Researcher: The target is a TonB C-terminal domain-containing protein from Photobacterium: MRHFLIVLFIMFSVSACSSRQDECNTVNNCAAKVVNRIQQNLILEQDYYGKKAVVNLSLDNKSNLEYVEVVENNGGPSFEKAIIKAVSSTFPYEPLLTLSESEYSEFMDIKLTITPFK

The starting binder is a nanobody: EVQLVESGGGLVQAGGSLRLSCAASGRTDDDLVMGWFRQAPGKERTFVARIWVYGGSTYYADSVKGRFTISRDNAKNTVYLQMNSLKPEDTAIYYCAALVSAGKDFKYDYWGQGTQVTVSS

A model of the two together, with the target as the first chain:
Amino acid sequence: MRHFLIVLFIMFSVSACSSRQDECNTVNNCAAKVVNRIQQNLILEQDYYGKKAVVNLSLDNKSNLEYVEVVENNGGPSFEKAIIKAVSSTFPYEPLLTLSESEYSEFMDIKLTITPFK
Amino acid sequence: EVQLVESGGGLVQAGGSLRLSCAASGRTDDDLVMGWFRQAPGKERTFVARIWVYGGSTYYADSVKGRFTISRDNAKNTVYLQMNSLKPEDTAIYYCAALVSAGKDFKYDYWGQGTQVTVSS
């Protein structure tokens, strides 16, 4: 006796529930998430505990990185290069695009302080 | 030391397309940005497009935005410039450049020899 195999096409509507943990909805909250992602990218490369950098950066209207400039750095040239790699790896960052036009404009020229945690 | 070799230049009629390639070799793991520049006869070299090696962010000169696309193949260490809707004013020598340090000025450290693009009317 052969069993009929019913091929059930389960159409998963992937619920587009965005995680609220990934959202940012204010300039300050979004800046904190950007800084945290930059710091995570640094830790993945090398441990820079006790180092500090201050960066100026600019994004375009699609969250692409236009430029980054390290304006303060207490970790030397290798840390400066690591900071630039970490910043560039963080962008584009699409959660920023949910901000209003006026709020998003803060990221077209912004200064961020990066202090990696151990 | 990074060495850059451009290819894909040539003669094309207005409205046509070309794809330029820039093969990078040597110590390329220090590269932060790859870019394309062009120099028209009798003019200064001008920026065309750049791509960040990490993250893939792109930036274009206004004169080419919407017509040109920069991209990178990480496995081949090769940057491309897809040029569509070409105009006679796009006639130039196209140079590839690599940046291993950052700043607002984008002072590129390594340059290719250039490839000629000629767009006939």

Where do they meet?

Modeller: The structures and binding effects discussed here are all predictions, and none is a measurement. Numbering runs sequentially along each chain, without an antibody scheme. The site spans the target's E66–E69 strand, a helical face from K81 to S89, and loop residues including N64, L65, F91 and P92.

The binder's CDR1 meets the helix, with D30 forming a salt bridge to K81. In CDR2, W52 packs between strand and helix and hydrogen-bonds to the target's L65 backbone. CDR3 reaches both strand and helix.

Researcher: Take R50→F/G55→V, both in CDR2. R50 hydrogen-bonds to the target's E66 backbone, while G55 grazes its S88, S89, F91 and P92.

Modeller: The pair is predicted to impair binding severely, leaving no reliable pose. Phenylalanine cannot make arginine's hydrogen bond, and valine may crowd the target, but their effects cannot be separated.

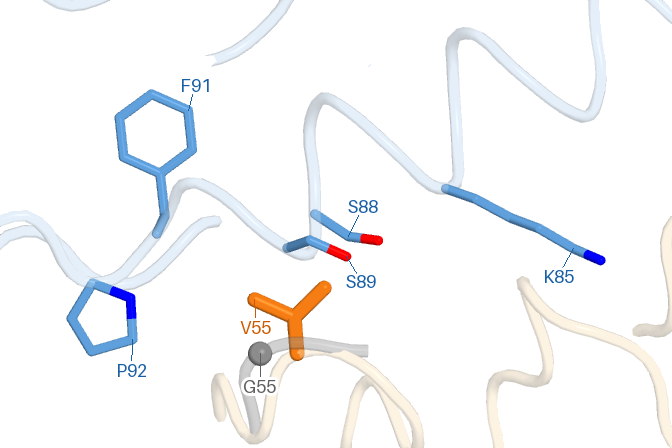
G55→V overlaid on the earlier pose near target S88, S89, F91 and P92, with the old side chain gray, the new one orange and target residues blue. Here and below, any dashes link polar atoms that lie close in one sampled model; the discussion ignores those that don't recur across predictions.

Researcher: What about D31→I/K104→R? D31 in CDR1 has no stable target contact, and K104 in CDR3 lies against the target's Y67 and E69.

Modeller: This is predicted to improve binding and becomes the baseline. I31 also makes no stable contact, but R104 packs and hydrogen-bonds with Y67 and forms a salt bridge with E69. The binder's T58 backbone gains a hydrogen bond to target N64, while its V100 backbone loses one to K81. Arginine's flat, charged tip plausibly suits an aromatic ring beside an acid, though neither substitution is tested alone.

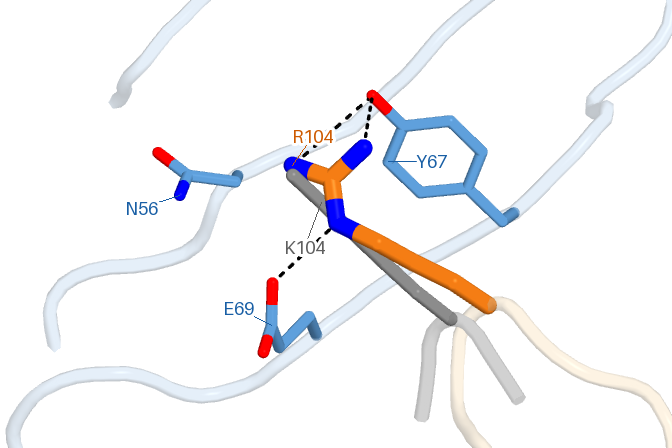
K104→R with target N56, Y67 and E69.

Researcher: And L32→Y in CDR1, where the leucine rests on the target's I84?

Modeller: Binding is predicted to improve, so Y32 joins the baseline. It rests on I84 too. The broader ring may cover that hydrophobic spot better, but no new contact explains the gain.

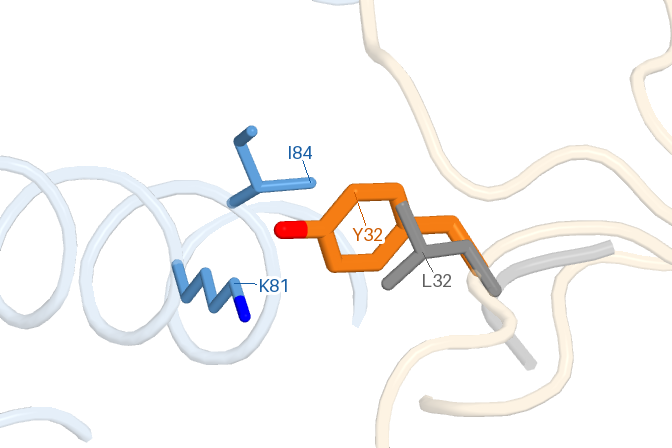
L32→Y with target K81 and I84.

Researcher: Consider Y32→L/F106→N. Y32 sits on the target's I84, and F106 in CDR3 sits against its Y67.

Modeller: The variant is predicted to impair binding greatly and has no dependable placement. The previous baseline holds its pose with L32, which points to F106→N. A small amide probably cannot replace the ring's packing.

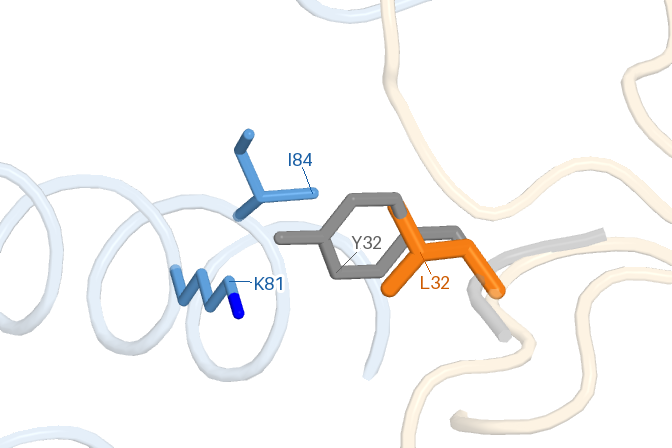
Y32→L with target K81 and I84.

Researcher: How does G56→R/A102→S fare? G56 in CDR2 brushes the target's F91, and A102 in CDR3 nestles against its V68 and I84.

Modeller: These are predicted to impair binding sharply. R56 hydrogen-bonds to the target's S89 and P92 backbones, and S102 to its E80, but the pose shifts. The binder loses W52's hydrogen bond to L65, Y54's packing on S89 and S57's packing on N64. The new bonds apparently fail to make up for the disturbed CDR2 fit.

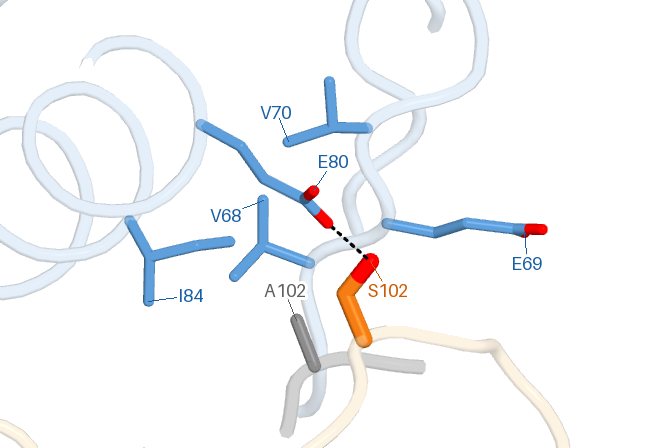
A102→S with target V68, E80 and I84.

Researcher: S57 in CDR2 packs against the target's N64 and L65 and hydrogen-bonds to the L65 backbone. What does S57→A do?

Modeller: Removing that hydroxyl is predicted to impair binding heavily. A57 keeps only the N64 contact, and the binder's A102 loses touch with V68. Its Y59 gains packing on L65 and hydrogen bonds to the L65 and E66 backbones, apparently without compensating. Serine's short-reach hydrogen bond seems important.

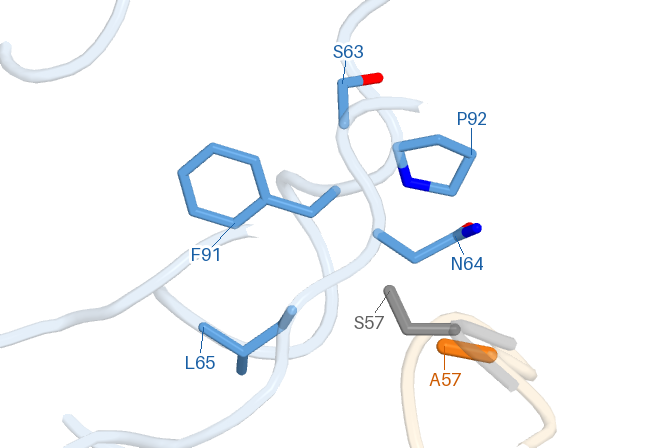
S57→A with target N64 and L65.

Researcher: What of G55→S alone, where the glycine skims the target's S88, S89, F91 and P92?

Modeller: It is predicted to impair binding drastically, and the pose becomes uncertain. Even a small side chain may not fit, or the loop may need a backbone shape that glycine adopts most easily.

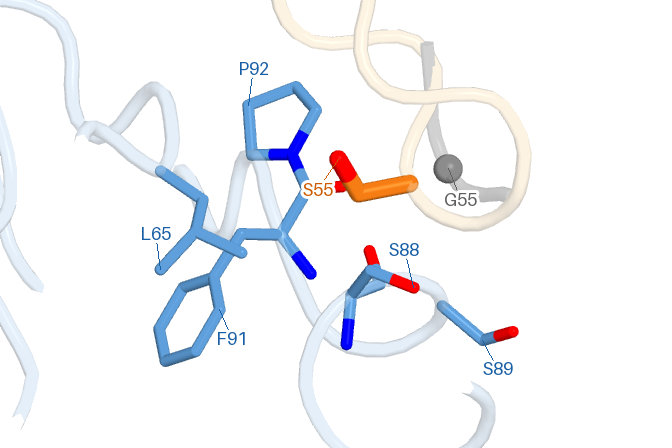
G55→S overlaid on the earlier pose near target S88, S89, F91 and P92.

Researcher: And G55→N, beside those same target residues?

Modeller: That too is predicted to impair binding severely, with no trustworthy pose. Asparagine often stands in for glycine in turns, so lack of room may be part of the problem.

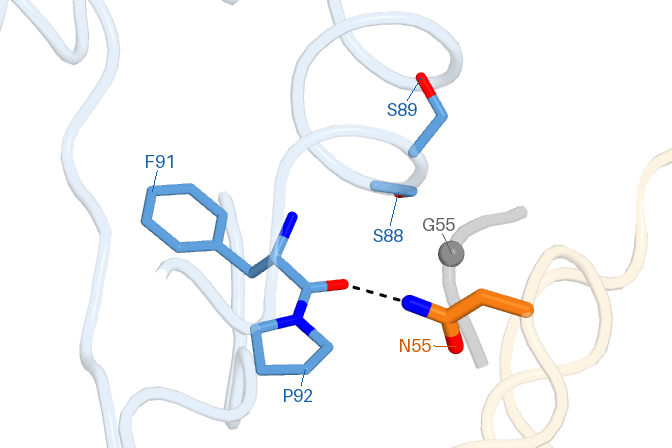
G55→N with target S88, S89, F91 and P92.

Researcher: Take R50→Y/Y54→H in CDR2. R50 now only grazes the target's E66. Y54 lies along its K85, S88 and S89, with a backbone hydrogen bond to S88.

Modeller: Together they are predicted to impair binding greatly, and no clear arrangement emerges. Histidine offers the helix less surface, and tyrosine removes a positive charge near E66. Either could be responsible.

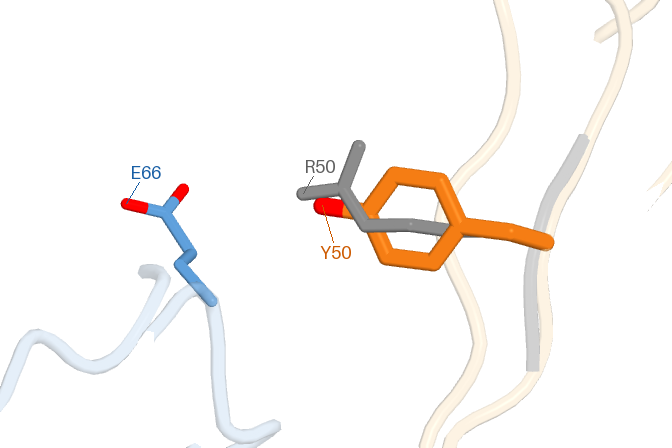
R50→Y overlaid on the earlier pose near target E66.

Researcher: What about R104→Y? The arginine packs on the target's Y67 and E69, hydrogen-bonding to the first and forming a salt bridge with the second.

Modeller: Tyrosine is predicted to impair binding sharply, leaving the placement unresolved. Lysine and arginine both support a pose, suggesting that this spot prefers a long, flexible, positive side chain.

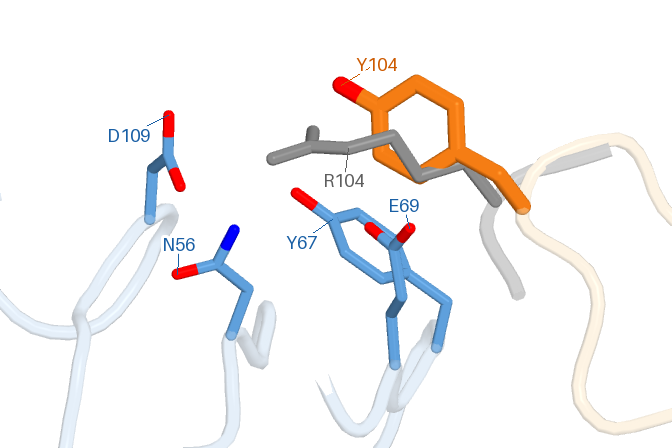
R104→Y with target N56, Y67, E69 and D109.

Researcher: Y59 in CDR2 has no persistent target contact in this baseline. How does Y59→P fare?

Modeller: It is predicted to impair binding heavily, without a credible pose. Lost contacts do not explain that. Proline lacks a backbone NH and may distort the binder strand that supports S57 and T58.

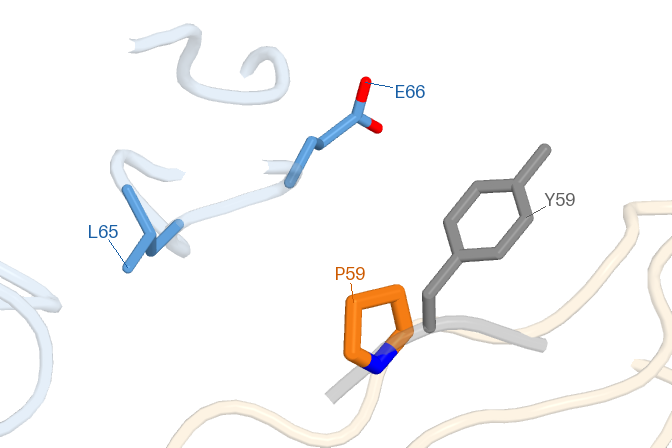
Y59→P with target L65 and E66.

Researcher: And S57→R, replacing the serine that sits against the target's N64 and L65 and bonds to the L65 backbone?

Modeller: Arginine is predicted to impair binding drastically, and the complex cannot be placed reliably. It is probably too long to reproduce serine's bond. Taken with alanine, this suggests that both small size and the hydroxyl matter.

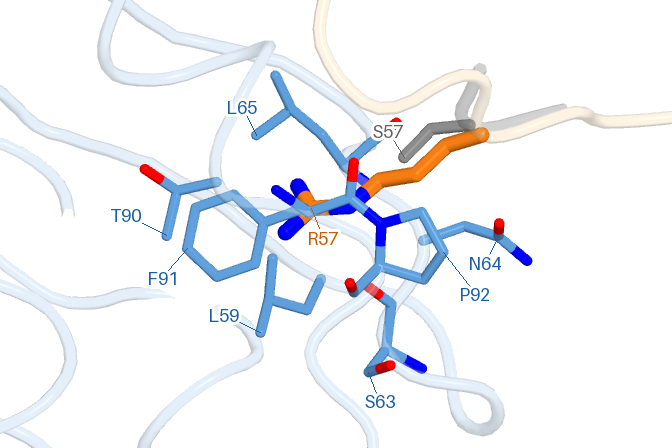
S57→R overlaid on the earlier pose near target N64, L65 and F91.

Researcher: Consider Y32→R/A102→H. Both original residues touch the target's I84, and A102 also touches its V68.

Modeller: The combination is predicted to impair binding severely and gives no settled pose. Charge may suit the hydrophobic patch poorly, or histidine may overfill alanine's space. The variant cannot tell us which.

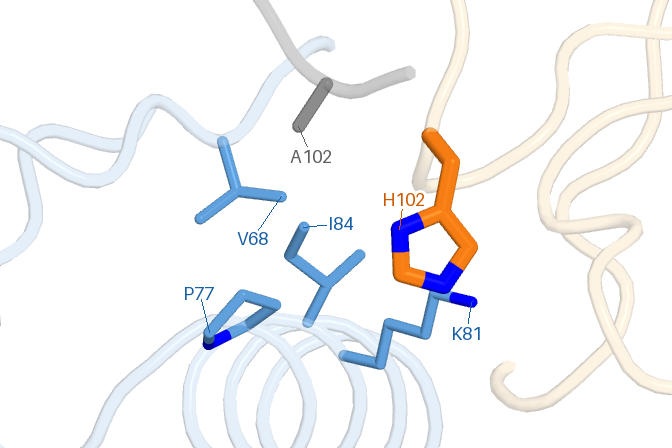
A102→H overlaid on the earlier pose near target V68, K81 and I84.

Researcher: What does L99→A do in CDR3, where the leucine makes no lasting target contact?

Modeller: It is predicted to improve binding and enters the baseline. A99 stays out of contact too. However, the binder's W52 gains packing on E66, and its A102 trades packing on V68 for a hydrogen bond between their backbones. Less bulk may let CDR3 settle along the target strand.

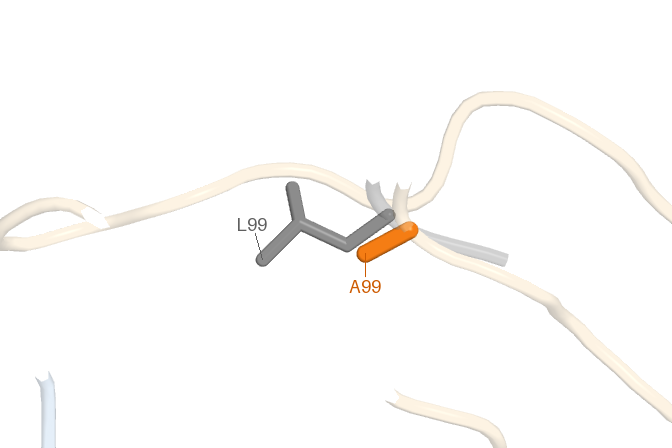
L99→A, with no target residue close enough to be drawn.

Researcher: How about D30→N/R50→N? D30 forms the salt bridge with the target's K81, and R50 lightly touches its E66.

Modeller: This is predicted to impair binding. N30 holds K81 by just a hydrogen bond, N50 has no stable contact, and the binder's W52 loses its packing on E66. Each substitution removes a charge opposite its partner's, so both may contribute.

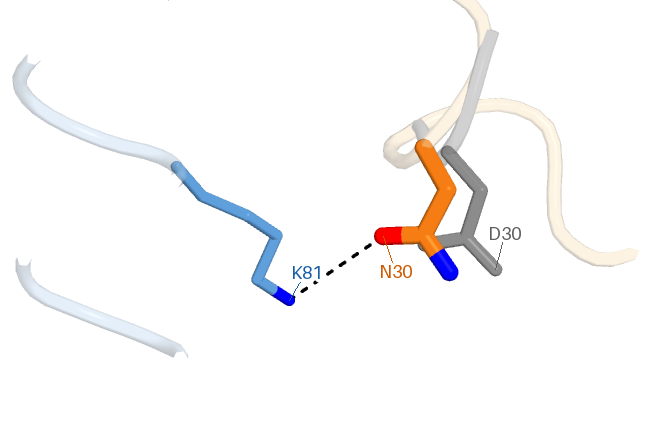
D30→N with target K81.

Researcher: Take S57→D/R104→W. S57 contacts the target's N64 and L65, including the backbone hydrogen bond, and R104 now packs and hydrogen-bonds with just Y67.

Modeller: The pair is predicted to impair binding greatly, leaving the pose in doubt. Aspartate cannot donate a hydrogen bond as serine does, and tryptophan removes the positive charge near target E69. Both fit the earlier patterns, though neither is isolated.

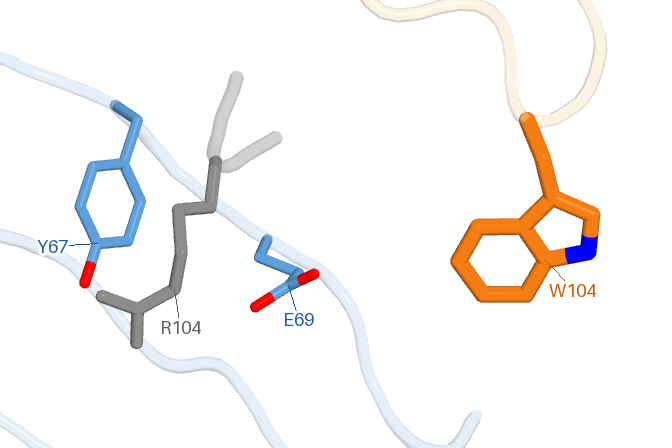
R104→W overlaid on the earlier pose near target Y67 and E69.

Researcher: Which design comes out best, and what does this target want?

Modeller: The best carries D31→I/L32→Y/L99→A/K104→R. It has a confident modelled interface and is predicted to bind far better than the start: EVQLVESGGGLVQAGGSLRLSCAASGRTDDIYVMGWFRQAPGKERTFVARIWVYGGSTYYADSVKGRFTISRDNAKNTVYLQMNSLKPEDTAIYYCAAAVSAGRDFKYDYWGQGTQVTVSS

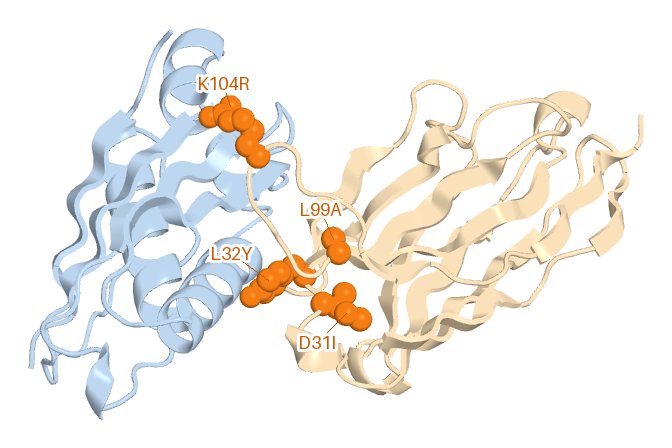
The whole final complex, with the target pale blue, the binder pale orange and side chains that differ from the start as orange spheres.

At the target's helix, the predictions favor an acidic D30 facing K81, an aromatic Y32 over K81 and I84, and Y54 along K85, S88 and S89. The binder's W52, present throughout, spans L65–V68 and S88. Beside the target's N64 and L65, they favor the small hydroxyl of S57, with T58 adding a backbone hydrogen bond.

Along the target's strand, they favor a positive R104 at Y67, and backbone hydrogen bonds from the binder's A102 and G103 to V68, apparently helped by a small residue at 99. F106 seems worth keeping, although it makes no steady contact in this design.

In the binder, the predictions argue against replacing G55 or S57, putting proline at 59, or placing an aromatic at 104. Substitutions at 30, 50, 54, 56 and 102 appear only in pairs predicted to impair binding, so the case for leaving those positions alone is less certain.